The starting design is an 82-residue helical minibinder that lies across loops, strands and a helix of the 8-oxo-dGTP diphosphatase from Paenibacillus.

Target: MIRARMIATALLFHDNDLLMMKRSLTRTLSPGLWAAVGGHLEAEEINDPETAVLREIHEETGLLPEEITGLRLQYILIRLNQKEVRQQFIYTARSARRDVSLTEEGELHWIPREKVLDREIPFIFHRLLEHYFAHGPSRHVWVGTAGYDSEGIPTVHWTELADPQQV

Starting design: MSRGRGGDLTREDIERLVRMVLRVVADELRGIPVPPVTFDDVLSYTPARIFEDEKFLDLLRDEEARRRFMEEFRRQLRELRR

Predicted starting complex, target first:
Amino acid sequence: MIRARMIATALLFHDNDLLMMKRSLTRTLSPGLWAAVGGHLEAEEINDPETAVLREIHEETGLLPEEITGLRLQYILIRLNQKEVRQQFIYTARSARRDVSLTEEGELHWIPREKVLDREIPFIFHRLLEHYFAHGPSRHVWVGTAGYDSEGIPTVHWTELADPQQV
Amino acid sequence: MSRGRGGDLTREDIERLVRMVLRVVADELRGIPVPPVTFDDVLSYTPARIFEDEKFLDLLRDEEARRRFMEEFRRQLRELRR
Repeated sequence: MIRARMIATALLFHDNDLLMMKRSLTRTLSPGLWAAVGGHLEAEEINDPETAVLREIHEETGLLPEEITGLRLQYILIRLNQKEVRQQFIYTARSARRDVSLTEEGELHWIPREKVLDREIPFIFHRLLEHYFAHGPSRHVWVGTAGYDSEGIPTVHWTELADPQQV
Repeated sequence: MSRGRGGDLTREDIERLVRMVLRVVADELRGIPVPPVTFDDVLSYTPARIFEDEKFLDLLRDEEARRRFMEEFRRQLRELRR
């Protein structure tokens, strides 16, 4: 049996800066990986990843839904890990303000767009950010499937998920 | 097979690659017991910068080298968690 894990993630911008979290776990062995705000969908949110991403933004930053503009689904990233399918819904949005609450899960930083890819980011998420910065906002949702290229290197294959009513 | 980049991975290569990867992914693996930790688990958290290392790329292409890597990785991860 293959289980499903559903995750909602926000690429939250203020001006030219992307909000990123640096995990503040161990200072002696791991320099900390960078990620965007987000988390698992709750059971009542299974059909509502937008509700989930707004909840996660509020929990991790203190920002209320009325302080978020342009919230839009841009990516669905799908990967198989052992006997589990992980579906990650990635939204882009803008914040009205830069002042965000501190969290015990990590340190929040506004990273200039041109410096984001210099952060220590897991490979698959790094690929997503490369794609976003290269293509910009899209009329369509991109579906990404994580796989391996002919040399066995992890990669993401991107396909447009077009809505025929919005062509 | 082409041998233009200097041959098989040595024990020292494997130990270096393990240290390089472990130092950045150890905390992300905190909830995973050591015996079940897999290469895919490690790759999931491996930063893009590490894929620029030529020896790491050689590791990805060689199933035996990956097995040796994981044996050493699990050994060092277990030691780290004592």

The binder's Thr46 and Ala48 make backbone hydrogen bonds with the backbone of target Phe123 and Ile121. Nearby, its Leu43, Phe51, Leu57 and Leu60 cover a nonpolar patch formed by target Phe123, Ile153 and Pro154. Salt bridges join binder Glu28, Arg49 and Arg61 to target Arg23, Glu120 and Glu151, respectively. All structures and outcomes described here come from computation rather than experiment.

## Step 1: F39Y/S44D

F39Y/S44D ranks lower than the starting design and is not kept. In the binder's second helix, Phe39 has no steady target contact, while Ser44 hydrogen-bonds to target Arg79. An aspartate might be expected to suit that arginine, but the variant cannot be placed reliably, so contacts do not explain the result.

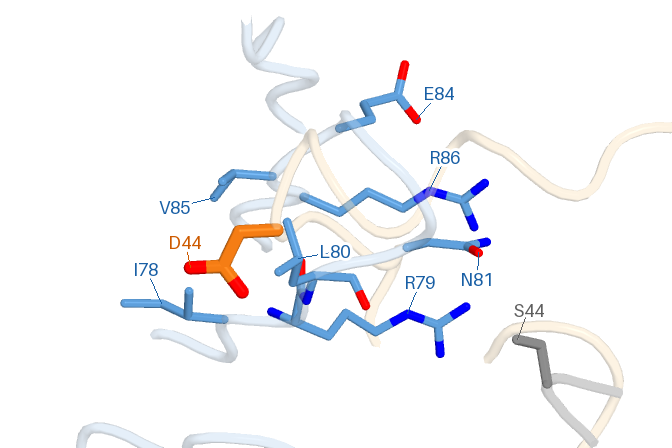
S44D overlaid on the starting pose near target Arg79, Asn81 and Arg86, with the old side chain gray, the new one orange and target residues blue. Each close-up shows one of several predicted models, with close polar atoms joined by dashes; only those that persist from model to model count as bonds in the text.

## Step 2: D27Q/D41S

D27Q/D41S is predicted to be neutral. Binder Asp27 and Asp41 only graze the target, whereas Gln27 makes a backbone hydrogen bond with target Ser30 and Ser41 hydrogen-bonds to target Gln82. Such bonds may do little more than replace bonds to water. The starting design stays.

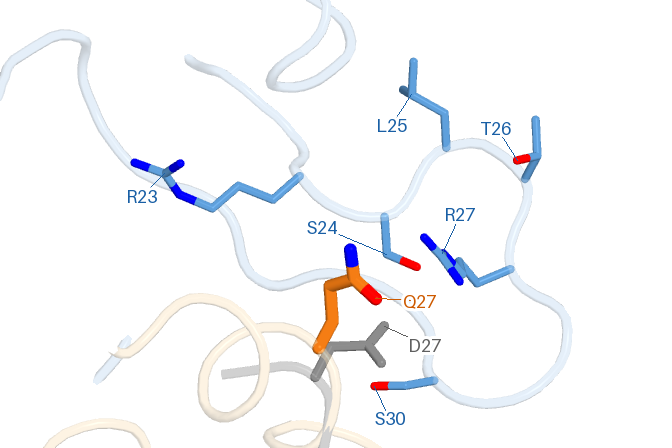
D27Q beside target Thr26, Arg27 and Ser30.

## Step 3: T38L/P47M

Predicted binding is weaker with T38L/P47M, and the pair is dropped. Binder Thr38 lightly touches target Gln82, and Pro47 rests against target Leu33 and Glu120. The variant's placement is uncertain, but exchanging rigid proline for flexible methionine may loosen the loop that meets the target backbone.

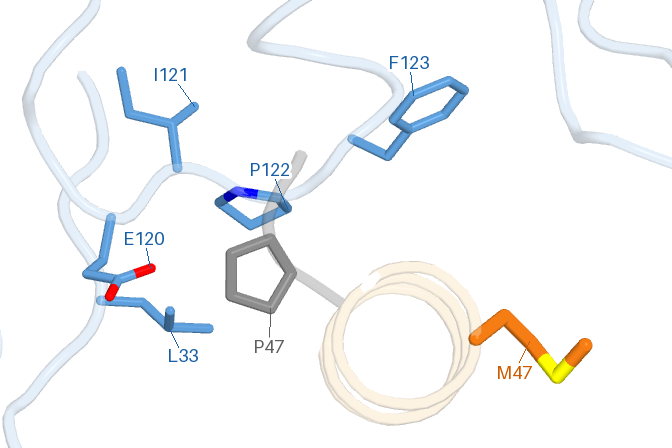
P47M overlaid on the starting pose near target Leu33 and Glu120.

## Step 4: L43I/S44D

L43I/S44D ranks far higher and becomes the best design so far. Where binder Ser44 offers a hydrogen bond to target Arg79, Asp44 forms salt bridges with both Arg79 and Arg86. Ile43 gives up leucine's packing against target Pro154 for glancing contacts. Charge pairing is the likeliest source of the gain, although S44D is not isolated here, and step 1 shows that its companion matters.

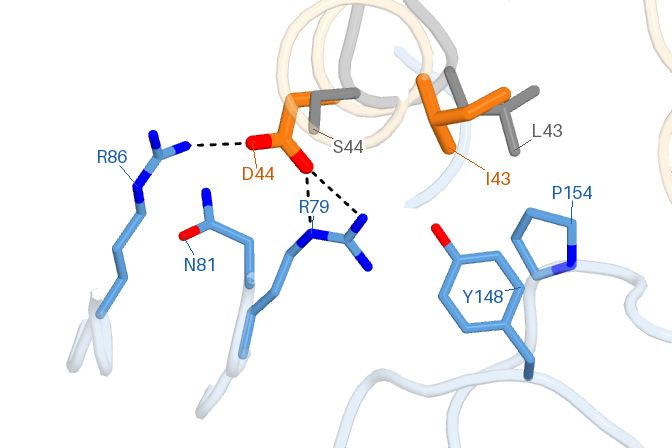
L43I/S44D with target Arg79, Arg86, Tyr148 and Pro154.

## Step 5: Y45I/R49L/F51H

Y45I/R49L/F51H is predicted to be strongly deleterious and is discarded. Before mutation, binder Tyr45 lies against target Leu33, Arg49 pairs with target Glu120, and Phe51 covers target Phe123 and Pro154. No dependable pose emerges afterward. Leucine cannot keep the salt bridge, and histidine brings polarity to a nonpolar patch, so either could contribute.

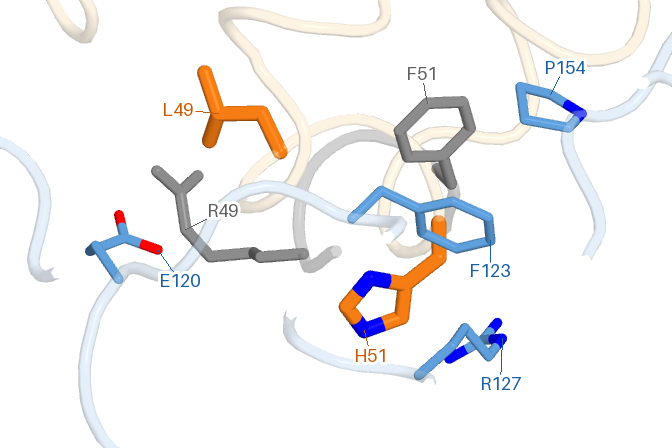
R49L and F51H overlaid on the earlier pose near target Glu120, Phe123 and Pro154.

## Step 6: D27E/F39Y

D27E/F39Y ranks far lower than the step 4 design, which is retained. There, binder Asp27 touches target Leu25, and Phe39 has no lasting partner. The mutations add only a methylene and a hydroxyl group, yet the binder's position becomes uncertain. The contacts offer no clear reason.

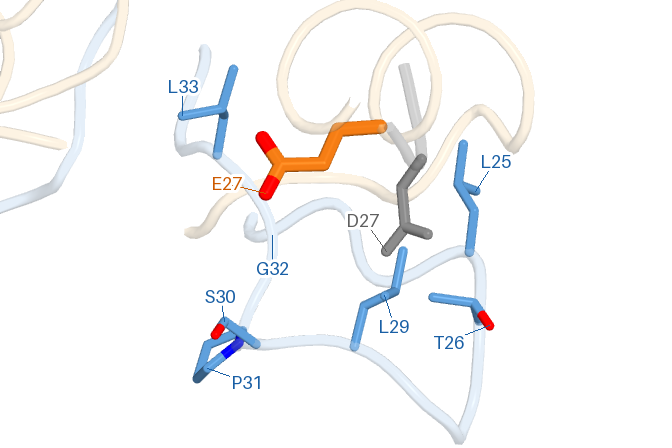
D27E overlaid on the earlier pose near target Leu25 and Ser30.

## Step 7: E28Y/P36D/Y45H

With E28Y/P36D/Y45H, predicted binding is much stronger, and all three mutations are carried forward. Binder Tyr28 loses glutamate's salt bridge to target Arg23, but still packs against target Leu33 and now hydrogen-bonds to its backbone. His45 only brushes that leucine, where Tyr45 had rested.

Unlike the unengaged proline, binder Asp36 makes a backbone hydrogen bond with target Lys83, and binder Asp41 gains a salt bridge to the same lysine. A better fit around Lys83 plausibly helps, though the three effects cannot be separated.

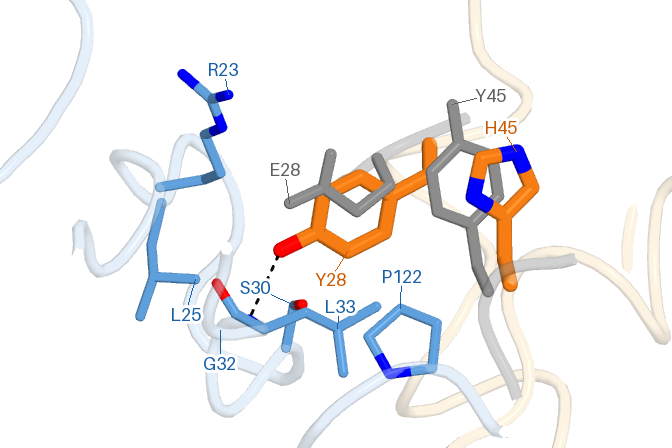
E28Y and Y45H with target Arg23, Leu33 and Pro122.

## Step 8: D40T/H45D/R66H

D40T/H45D/R66H ranks far below the step 7 design and is set aside. Binder His45 makes little target contact and Arg66 none that persists. Asp40, however, forms a salt bridge with target Arg79, packs against Asn81, and hydrogen-bonds to Tyr148 and the Gln82 backbone. Threonine probably cannot sustain this network, though the variant gives no reliable structure to check.

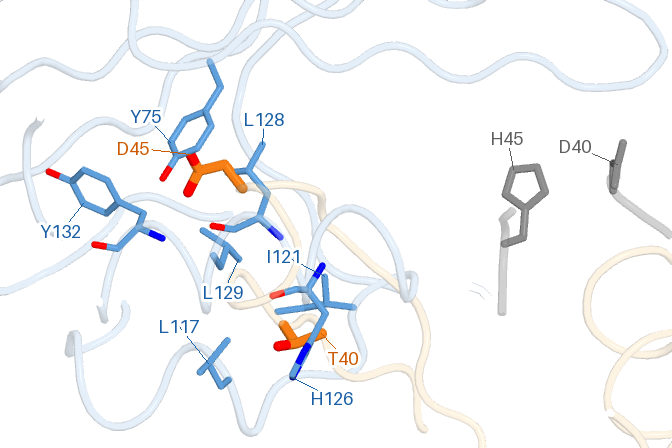
D40T and H45D overlaid on the earlier pose, with target Tyr75, Ile121 and His126.

## Step 9: R30H/T38Q/F51Y

Predicted binding is much weaker for R30H/T38Q/F51Y, so none is kept. Binder His30 removes a positive charge near target Arg27 and touches target Leu25, while Tyr51 retains phenylalanine's contacts with target Phe123 and Pro154. Gln38 largely loses threonine's packing against target Gln82. Binder Asp36 also loses its bond to target Lys83, and Asp40 its salt bridge to target Arg79, suggesting a cost that spreads beyond the mutated residues.

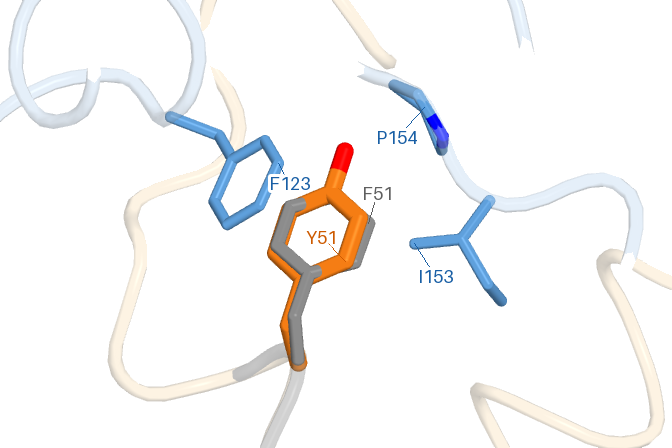
F51Y with target Phe123, Ile153 and Pro154.

## Step 10: T46A/R49K

T46A/R49K is predicted to be highly deleterious and is rejected. Binder Thr46 bonds backbone to backbone with target Phe123, and Arg49 both packs and pairs with target Glu120. In principle alanine preserves the backbone and lysine the charge, yet the variant has no well-defined placement. Threonine's branching or arginine's reach may therefore matter too.

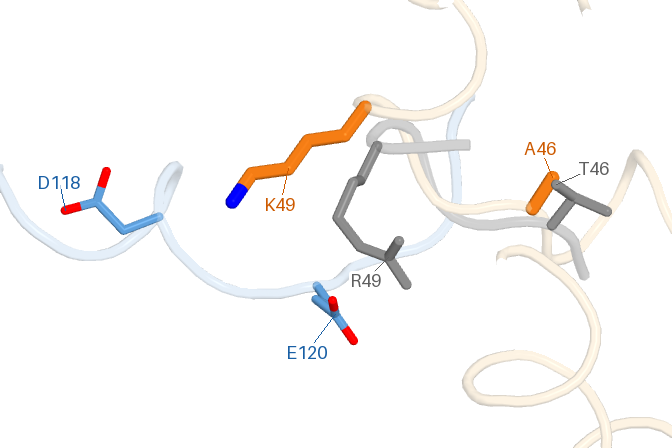
T46A/R49K with target Asp118 and Glu120.

## Step 11: R23I/P47W/R61Y

R23I/P47W/R61Y ranks much lower, leaving the best design so far unchanged. The binder's Arg23 skims the target loop around Ser30, its Pro47 fits against target Leu33 and Glu120, and its Arg61 pairs with target Glu151 while touching Ile153. The new contacts are uncertain, but tryptophan's bulk and the loss of the Arg61 charge are both plausible costs.

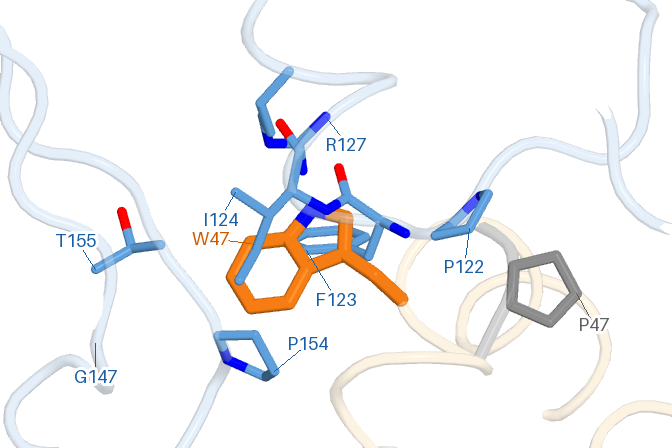
P47W overlaid on the earlier pose near target Pro122, Phe123 and Pro154.

## Step 12: R49Y/F51Y

R49Y/F51Y makes predicted binding far weaker and is not adopted. The variant cannot be positioned with confidence. Tyrosine at binder position 49 lacks the charge that pairs with target Glu120, which seems the likelier problem, since step 9 shows that Tyr51 can still cover target Phe123 and Pro154. A penalty for the added hydroxyl at 51 remains possible.

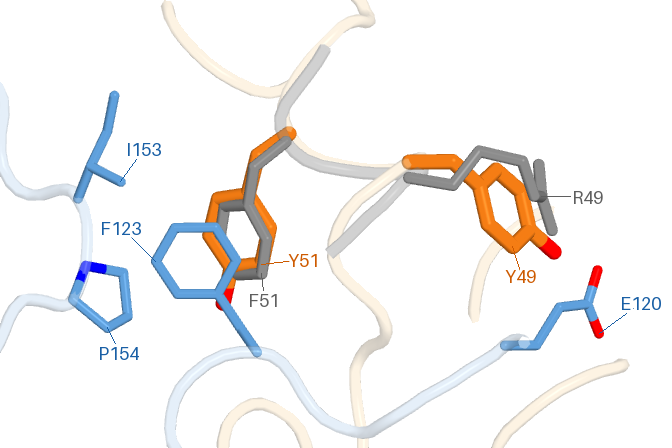
R49Y/F51Y with target Glu120, Phe123 and Pro154.

## Step 13: D27S/A48Q/R66S

D27S/A48Q/R66S is predicted to be strongly deleterious and is dropped. In the best design so far, binder Asp27 pairs with target Arg27, while Arg66 has no steady partner. Binder Ala48 sits against target Phe123 and His126, its backbone bonded to that of Ile121. Glutamine may crowd this close approach, and serine cannot form the salt bridge, but no trustworthy pose distinguishes these explanations.

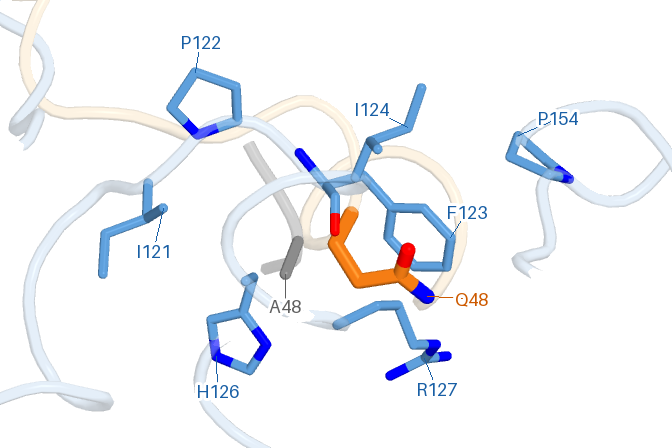
A48Q overlaid on the earlier pose near target Ile121, Phe123 and His126.

## Step 14: D44T/P47W

The D44T/P47W variant ranks far lower and is discarded. Threonine removes the charge through which binder Asp44 engages target Arg79 and Arg86, and may disturb its hydrogen bond to Asn81. Tryptophan again replaces the compact proline beside target Leu33 and Glu120. Either change could explain why the model finds no convincing placement.

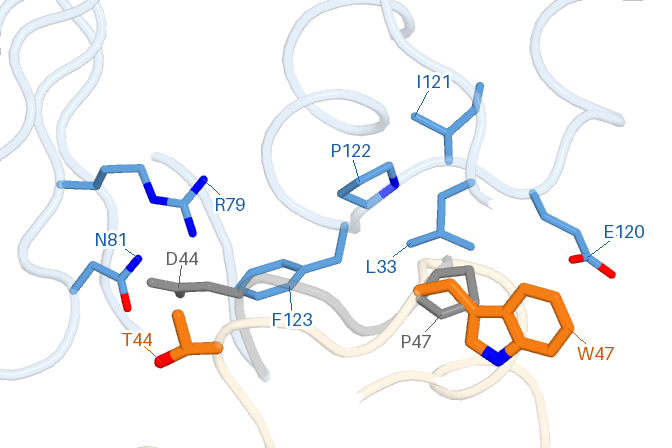
D44T/P47W with target Leu33, Arg79, Asn81 and Glu120.

## Step 15: D27E/R30A/T46V

Predicted binding is weaker with D27E/R30A/T46V, so the step 7 design stays. Binder Glu27 trades aspartate's salt bridge with target Arg27 for packing against Leu25. Ala30 removes a like charge near that arginine but makes no steady contact, and Val46 keeps the backbone bond to target Phe123. The lost salt bridge or threonine hydroxyl may outweigh any relief of repulsion.

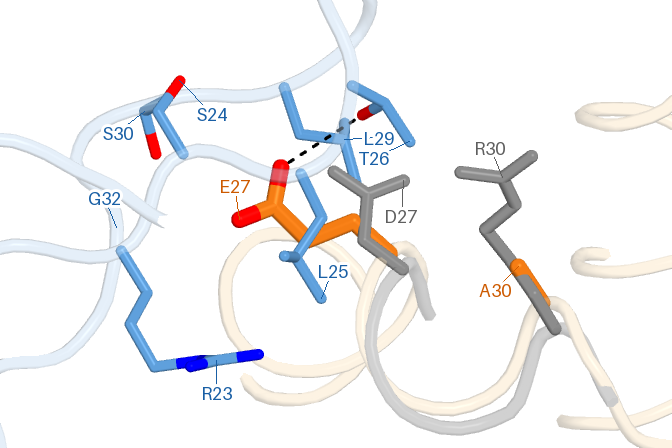
D27E and R30A near target Leu25, Leu29 and Ser30.

## Step 16: D27H/H45M/P47M

D27H/H45M/P47M ranks much lower and is not retained. It removes the binder carboxylate paired with target Arg27, the lightly engaged His45, and the proline lying against target Leu33 and Glu120. The resulting pose is unresolved. Every replacement of Pro47 tried accompanies a lower rank, which suggests a structural role, although none is made alone.

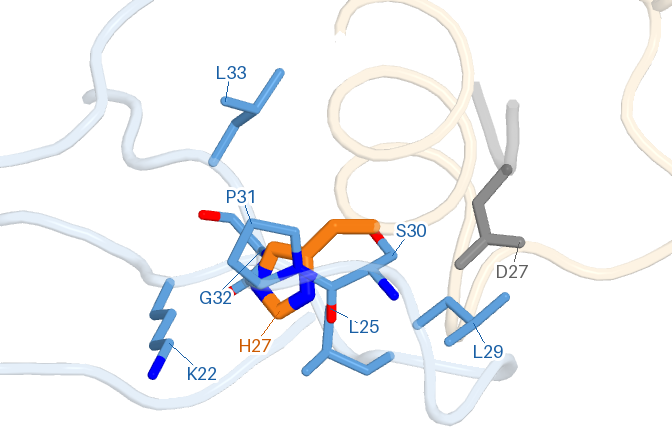
D27H overlaid on the earlier pose near target Leu25, Leu29 and Ser30.

## Step 17: D27E/Y28E/F39Y

D27E/Y28E/F39Y is predicted to be beneficial and gives the best design so far. Restored binder Glu28 gives up tyrosine's hydrogen bond but regains the salt bridge to target Arg23, still touching Leu33. Binder position 27 shifts from target Arg27 to Leu25, and Tyr39 packs against target Tyr148, which Phe39 only grazes. The gains appear to outweigh the losses, which include binder Val24's contact with target Leu33.

This design differs from the much lower-ranked step 6 variant only by P36D/Y45H. The value of D27E/F39Y thus seems to depend on the surrounding sequence.

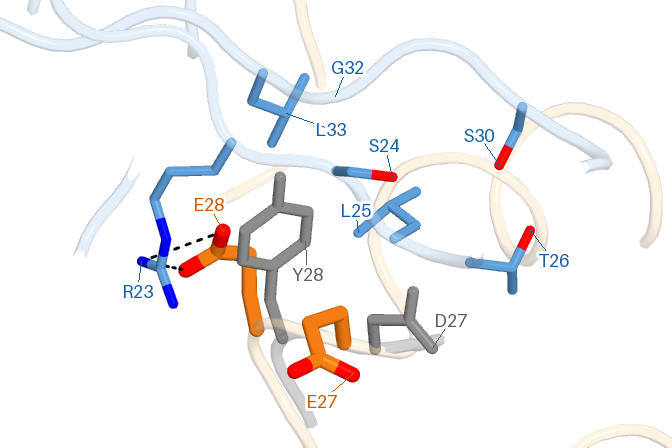
D27E and Y28E with target Arg23, Leu25 and Leu33.

## Step 18: D36P/Y39F

D36P/Y39F makes predicted binding much weaker, and neither reversion is kept. Binder Pro36 loses the backbone hydrogen bond with target Lys83, and Phe39 no longer rests on target Tyr148. Binder Asp40 also loses contacts with target Asn81 and Gln82, and Asp41 its salt bridge to Lys83. Asp36, Tyr39 or both probably help seat the whole acidic stretch.

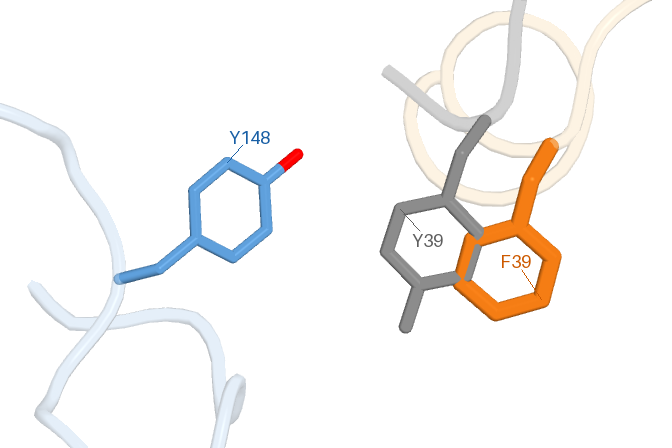
Y39F beside target Tyr148.

## The final design

The step 17 design is the best overall and ranks far higher than the start, from which it differs by D27E/P36D/F39Y/L43I/S44D/Y45H.

Final design: MSRGRGGDLTREDIERLVRMVLRVVAEELRGIPVPDVTYDDVIDHTPARIFEDEKFLDLLRDEEARRRFMEEFRRQLRELRR

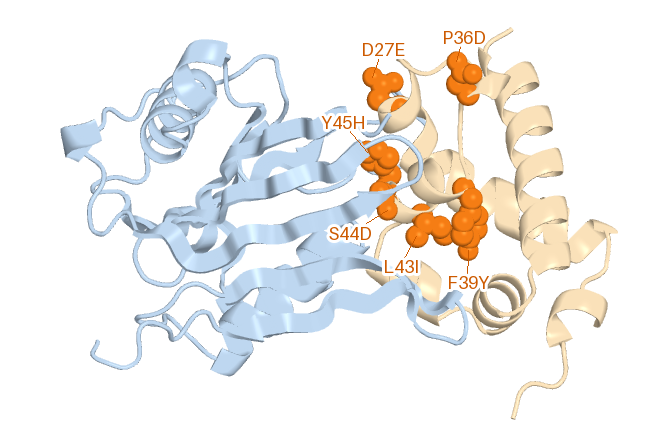
The final complex, with the target pale blue, the binder pale orange and side chains that differ from the start as orange spheres.

Against this target, the predictions favor an acidic face on the binder's second helix: Asp40 for target Arg79 and Tyr148, Asp41 for target Lys83, and Asp44 for target Arg79 and Arg86. Binder Asp36 and Tyr39 appear to support this face, although Tyr39 accompanies a gain only when Asp36 and His45 are present. Complementary charges are also favored elsewhere, with binder Arg49 and Arg61 meeting target Glu120 and Glu151. Binder position 28 is more permissive, using either glutamate to reach target Arg23 or tyrosine to bond with target Leu33.

The predictions also favor a compact Thr46, Pro47 and Ala48 segment in the binder, laid against the target backbone, and nonpolar side chains at 43, 51 and 60 over target Phe123, Ile153 and Pro154. Because the mutations come in groups, advice on single positions is inferred. The changes to avoid appear to be larger residues at 47 or 48, more polar rings at 51, proline at 36, replacement of Thr46 or Arg49, and loss of the carboxylates at 40 and 44.